User: The target is a DUF3889 domain-containing protein from Ammoniphilus.

Target sequence: MKNSPRFFPRTFLTCLLLIFVFTQSIYAQEQEPDYAKWGEAAIAEVKKQYPESQETDYEYLGRKRVSQTESQDTFEFRVTTGGQKKLVRAYVSFHPQTNKLVRVRLTEVQP

Starting minibinder: EEEEVEEELAGIDLDNLDDPENFSKLQKVIFRILLRNPGARGDPKVAKLIRIYNKNFAKFLAKRA

This is the structural model for those sequences.
């Protein structure tokens, strides 16, 4: 029944492992801006407006600054819907300082 | 699927993403995967590619702008 002193070394190792796990989670959440989220916003809108579509291609056309409070990423998708291939251009507008989404606009363009 | 990801990564030099063409290929692979399955971001292999994309995107954008 006299095992109290031997708990500290194992408790130390367990606490170190838990601290390591927690720091990995926190580090992973804060490390990088999520630039991919604008492309994902465009994809979500394409799936919403073309729910039966099967996309076969993706192109990033670039970023333009529209104003001090609005930047725009442009993406282009080849979508197949109803057996027809369409070229859909997605304009993703966001606030460049807050990184909040402003709008997503889709336009069908002629191939 | 893991086989699909490896096939789409063929021909991409992930050690040379300073080359805009290699980065553009990575972009296309990531977003083709996400187009087919938007939930694929939860796949650890896809999440790793997205982290690589995010780490290099600002440099790629500066080279094109």
């Amino acid at each position: 029944m006299k095992n109290s002193p031997r708990f500290f070394p194992r408790t130390f190792l367990t606490c170190l492992l838990l601290i390591f796990v927690f720091t990995q989670s926190i580090y992973a959440q804060e490390q990088e801006p999520d630039y991919a989220k604008w492309g994902e916003a465009a994809i979500a809108e394409v799936k919403k407006q073309y729910p039966e579509s099967q996309e076969t291609d993706y192109e990033y056309l670039g970023r333009k600054r529209v104003s001090q409070t609005e930047s725009q990423d442009t993406f282009e998708f080849r979508v197949t819907t109803g057996g027809q291939k369409k070229l859909v251009r997605a304009y993703v507008s966001f606030h460049p300082q807050t990184n909040k989404l402003v709008r997503v606009r889709l336009t069908e363009v002629q191939p | 699927e893991e086989e699909e990801v490896e096939e789409e990564l063929a021909g991409i030099d992930l050690d040379n993403l300073d080359d805009p063409e290699n980065f553009s290929k990575l972009q296309k692979v990531i977003f083709r995967i996400l187009l087919r399955n938007p939930g694929a971001r939860g796949d650890p292999k896809v999440a790793k590619l997205i982290r690589i994309y995010n780490k290099n995107f600002a440099k790629f954008l500066a080279k094109r702008a």

Model: Every structure here, and every gain, loss or lack of change, is a computed estimate rather than a measurement.

User: What does the binder swap p.Phe57Leu do?

Model: It brings a large predicted loss. The binder's Phe57 lies against the target's Tyr35 and Tyr60, and with leucine no reliable complex emerges. Those tyrosines probably need a broad aromatic partner.

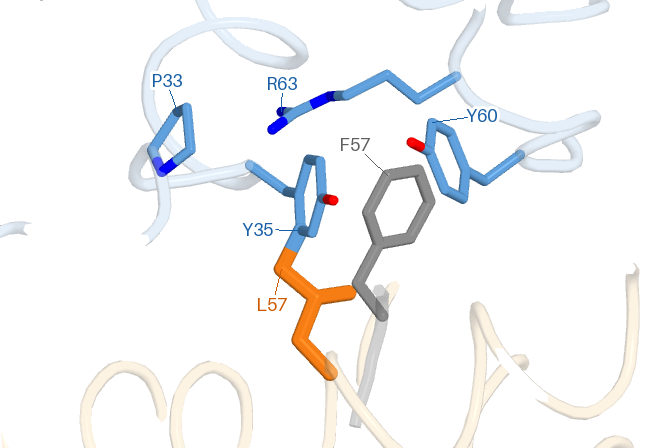
The p.Phe57Leu swap (old side chain gray, new orange) beside target Tyr35 and Tyr60 (blue). The close-ups each come from a single predicted structure, whose polar contacts are dashed; the description keeps to bonds found in a majority of the models.

User: And p.Arg51His with p.Asn54Tyr?

Model: This variant is far inferior by the score, and its placement is uncertain. Binder Arg51 has no stable contact, whereas Asn54 hydrogen-bonds to target Asp34 and the backbone of Tyr35 and Ala36. A bulky tyrosine could disrupt that network, though neither swap is tested alone.

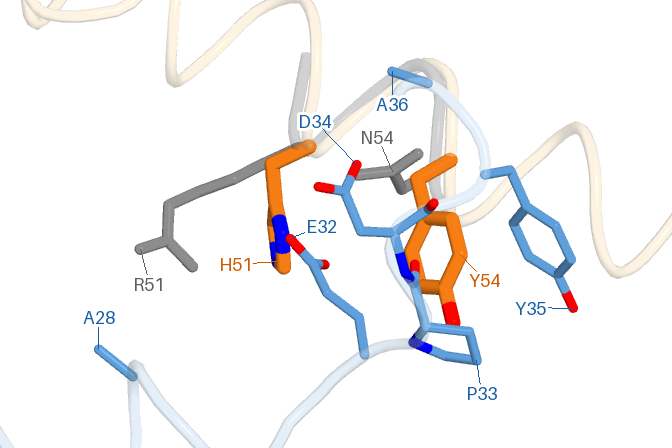
The p.Arg51His and p.Asn54Tyr swaps, overlaid near target Asp34, Tyr35 and Ala36.

User: What about p.Leu35Phe?

Model: Predicted binding is improved, and this becomes the working design. The leucine touches target Ile43 and Phe77 and makes a backbone hydrogen bond to Lys47. Phenylalanine keeps these and also reaches Val46, Val79 and Ser53 through Glu55, apparently filling a partly hydrophobic pocket more completely.

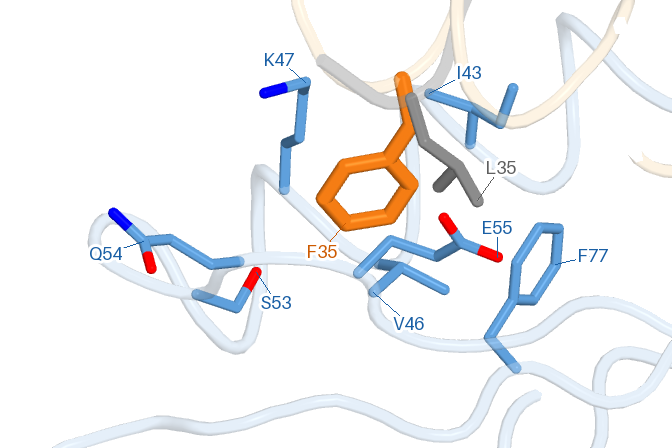
The p.Leu35Phe swap among target Ile43, Val46, Lys47 and Phe77.

User: How does p.Phe31Tyr fare?

Model: It is a predicted loss. The binder's Phe31 rests on target Ala36, Gly39, Ile43 and Tyr58. Tyrosine hydrogen-bonds to Ala36's backbone, but binder Gln27 loses its hydrogen bond to Tyr58, and Lys28 its packing there. Accommodating the hydroxyl may disturb these neighbours.

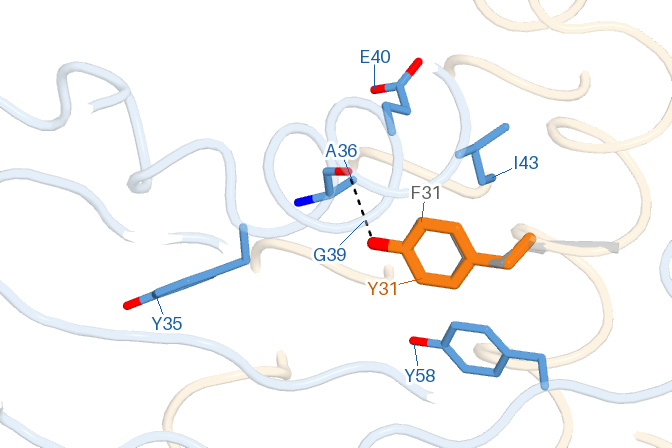
The p.Phe31Tyr swap beside target Ala36, Gly39, Ile43 and Tyr58.

User: And p.Glu1Ser?

Model: The variant is superior by the score, so Ser1 joins the working design. Neither residue at the binder's tip holds a consistent target contact in this comparison, leaving the gain unexplained.

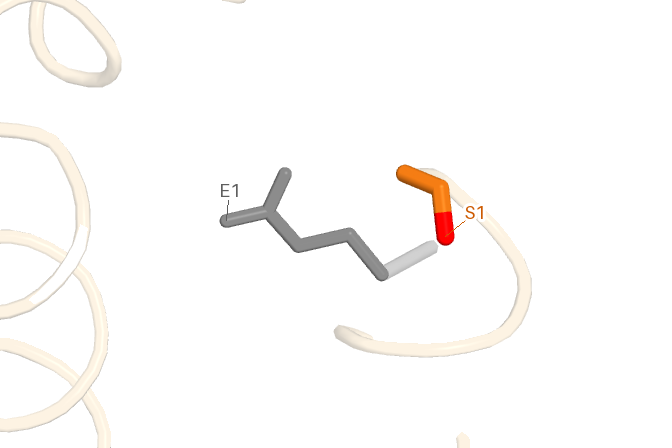
The p.Glu1Ser swap, with no target residue close enough to draw.

User: What comes of p.Arg36Glu?

Model: Predicted binding is essentially unchanged, and the swap is not kept. Neither side chain steadily engages the target, which may be why reversing the charge is tolerated.

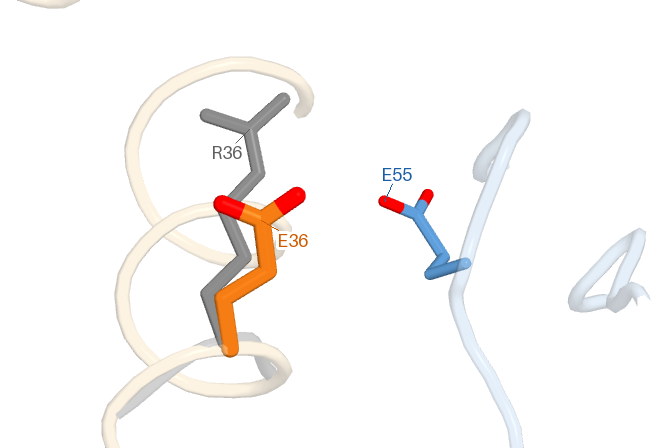
The p.Arg36Glu swap near target Glu55.

User: What about p.Phe35Asn with p.Leu61Ile?

Model: Predicted binding is sharply reduced, with no dependable binding arrangement. Small, polar asparagine seems a poor substitute for the ring in the pocket around target Ile43 and Phe77. However, binder Leu61 sits against target Tyr60 and Arg63, so isoleucine's different branching could contribute.

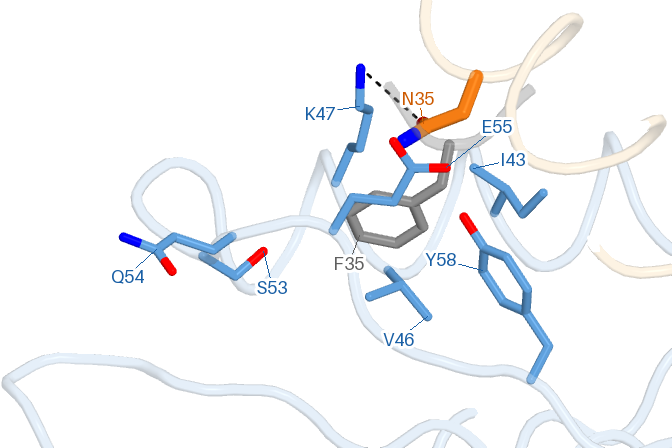
The p.Phe35Asn swap among target Ile43, Val46 and Lys47.

User: And p.Ala58Pro?

Model: It is about level by the score, so alanine stays. Alanine only grazes the target's Tyr35, while proline presses against it. Elsewhere, binder Phe35 trades target Phe77 for Thr56, and the shifts may cancel out.

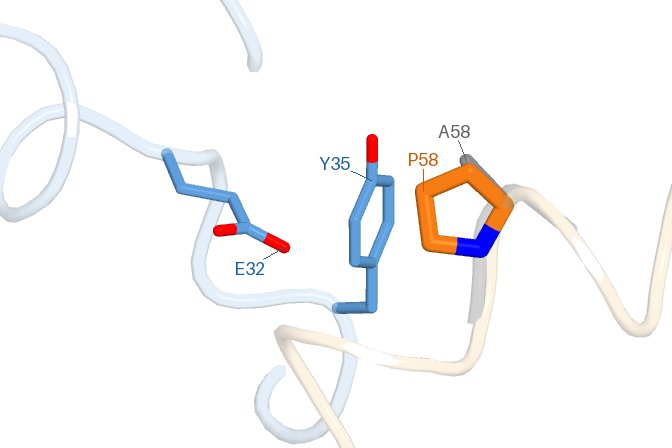
The p.Ala58Pro swap near target Glu32 and Tyr35.

User: How does p.Arg64Met compare?

Model: It is a large predicted loss, and the complex cannot be modelled with confidence. Binder Arg64 hydrogen-bonds to the backbone of target Leu61. Methionine's side chain cannot donate that bond, a plausible cause.

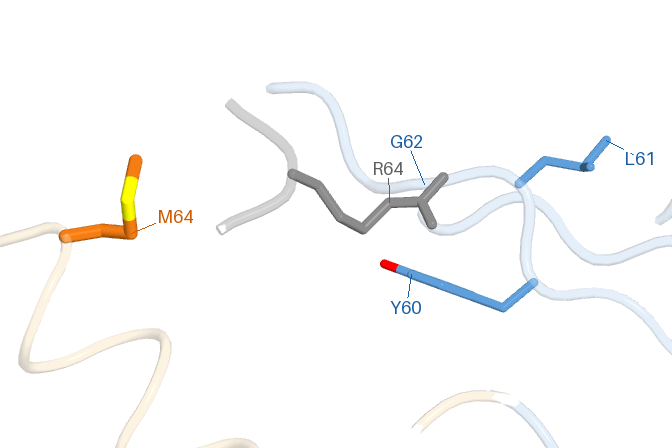
The p.Arg64Met swap, overlaid near target Tyr60, Leu61 and Gly62.

User: What happens with p.Phe31Tyr plus p.Leu34Phe?

Model: The pair is far inferior by the score, with no trustworthy docking. Tyr31 alone costs less, so replacing binder Leu34, which leans on target Glu40, probably adds harm. Two enlarged side chains one helical turn apart may crowd the interface.

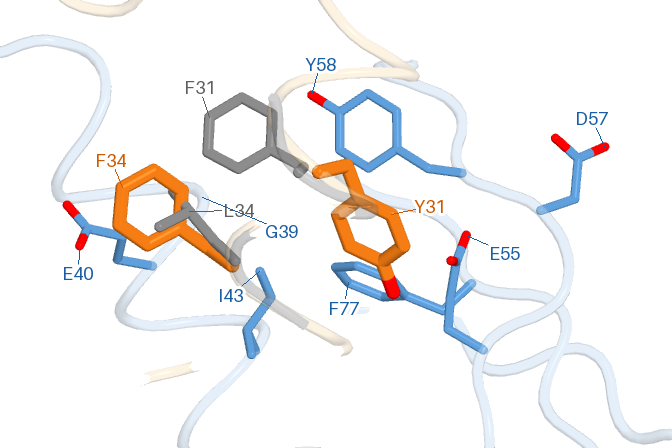
The p.Phe31Tyr and p.Leu34Phe swaps, overlaid near target Glu40, Ile43 and Tyr58.

User: And p.Arg32Leu?

Model: Predicted binding is greatly reduced, and the binder's position becomes unclear. Its Arg32 only brushes target Glu55 in the working design, so direct contacts explain little. With target Asp57 also nearby, positive charge may matter.

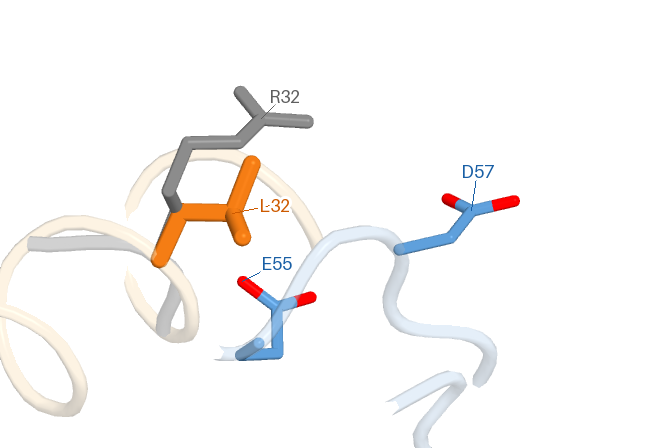
The p.Arg32Leu swap, overlaid near target Glu55 and Asp57.

User: What about p.Gln27Val with p.Leu34Arg?

Model: Together they give a large predicted loss and no convincing complex. Valine cannot reproduce binder Gln27's side-chain hydrogen bond to target Tyr58, and arginine puts a long, charged group where Leu34 meets target Glu40. Either could be responsible.

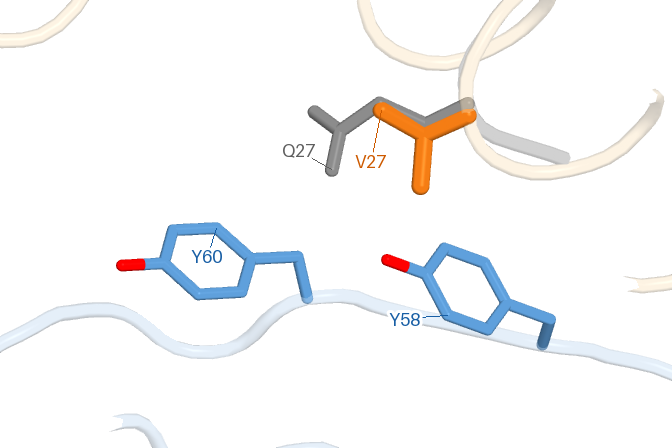
The p.Gln27Val swap, overlaid beside target Tyr58 and Tyr60.

User: How do p.Arg32Lys and p.Phe60Tyr do together?

Model: They yield a predicted gain, and both enter the working design. Where arginine skims target Glu55, Lys32 forms a salt bridge with target Asp57, which binder Lys28 gives up. The binder's new Tyr60 preserves the phenylalanine's contact with the target's Tyr60, which binder Arg64 now also touches. The credit cannot be divided between the swaps.

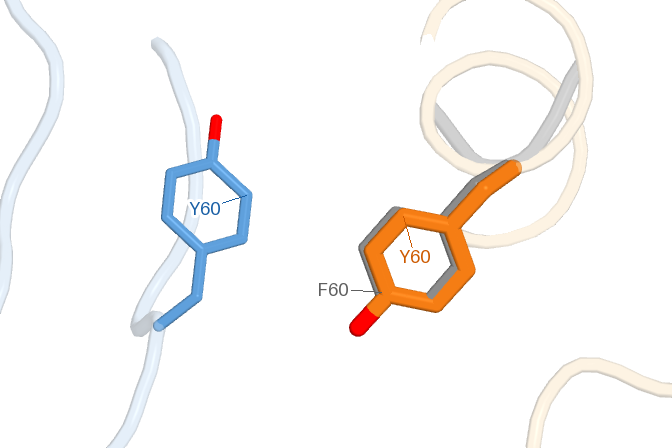
The binder's p.Phe60Tyr swap beside the target's Tyr60.

User: And p.Ser1Lys with p.Arg64Gln?

Model: This variant is inferior by the score. In the current model, binder Ser1 makes a backbone hydrogen bond to target Glu55, while Arg64 engages target Tyr60 and Leu61's backbone. Neither replacement holds a contact. Glutamine may be too short, but its effect is not isolated.

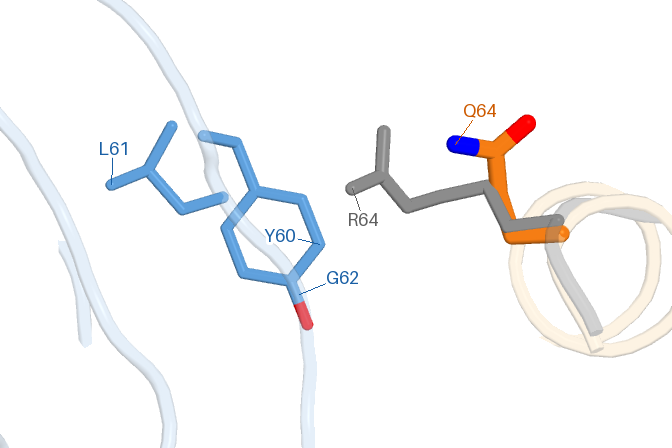
The p.Arg64Gln swap near target Tyr60, Leu61 and Gly62.

User: What does p.Lys28Asp do?

Model: Predicted binding is strongly reduced, and no reliable pose remains. Binder Lys28 lies along target Tyr58 and forms a salt bridge with Glu59. Aspartate is shorter and is likely repelled by this acidic strand.

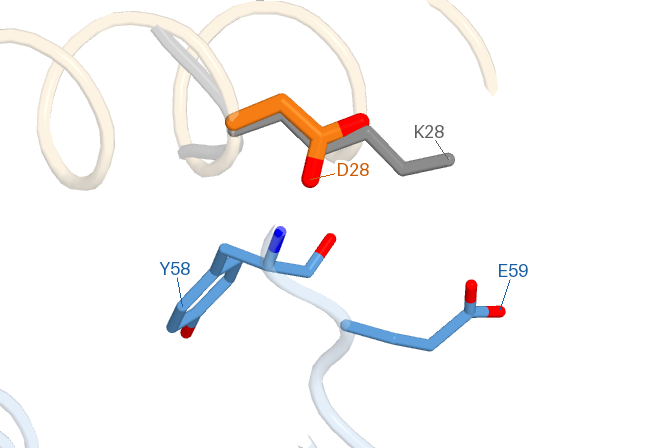
The p.Lys28Asp swap, overlaid beside target Tyr58 and Glu59.

User: What about p.Pro38Gln with p.Ala58Pro?

Model: Predicted binding is roughly unchanged, and neither is adopted. Binder Gln38 keeps proline's contact with target Lys47 and adds Ile43, while Pro58 again meets target Tyr35. Binder Arg41 stops packing against target Glu40, possibly offsetting the additions.

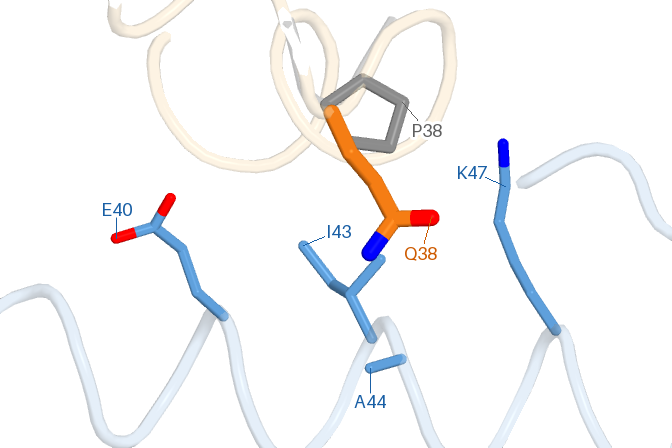
The p.Pro38Gln swap near target Glu40, Ile43 and Lys47.

User: And p.Asn37Asp with p.Pro38Gln?

Model: That is a large predicted loss. Binder position 37 has no steady contact either way, but Gln38 now loses target Lys47, and packing on target Tyr58 and Glu40 also diminishes. Since Gln38 is tolerated in the previous variant, Asp37 or the combination is the likelier cause, perhaps by altering the binder's loop.

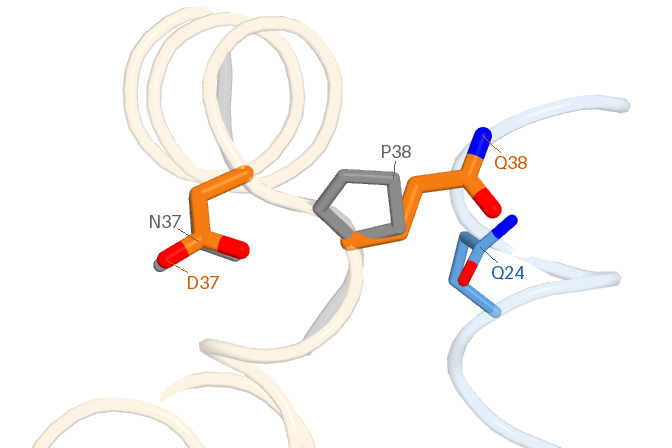
The p.Asn37Asp and p.Pro38Gln swaps, overlaid near target Gln24.

User: Which design is best overall, and what does this target want?

Model: The best carries p.Glu1Ser, p.Arg32Lys, p.Leu35Phe and p.Phe60Tyr. It is far superior to the start by the score, with a confidently predicted interface.

Final sequence: SEEEVEEELAGIDLDNLDDPENFSKLQKVIFKILFRNPGARGDPKVAKLIRIYNKNFAKYLAKRA

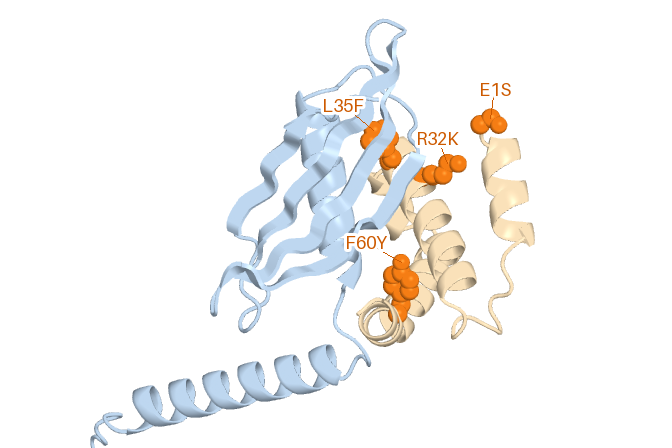
The final complex, with the target pale blue, the binder pale orange and changed side chains as orange spheres.

The predictions favor two binder helices anchored by aromatic rings. One places Phe31 against target Ala36, Gly39 and Ile43, and Phe35 in the pocket lined by Ile43, Val46 and Phe77. The other sets Phe57 against target Tyr35 and Tyr60, with another aromatic at binder position 60.

Around these, the models favor positive charge at binder positions 28 and 32, facing target Glu59 and Asp57, and Arg64 reaching the target's backbone. Binder Gln27 and Asn54 supply hydrogen bonds, and Leu34 and Leu61 supply packing, though these four are changed only in pairs. Binder Arg41, never varied, forms salt bridges with target Asp34 and Glu40.

The predictions argue against shrinking the binder's rings at 35 and 57, adding a hydroxyl at 31, making 28 acidic, removing the charge at 32 or 64, or pairing Asp37 with Gln38.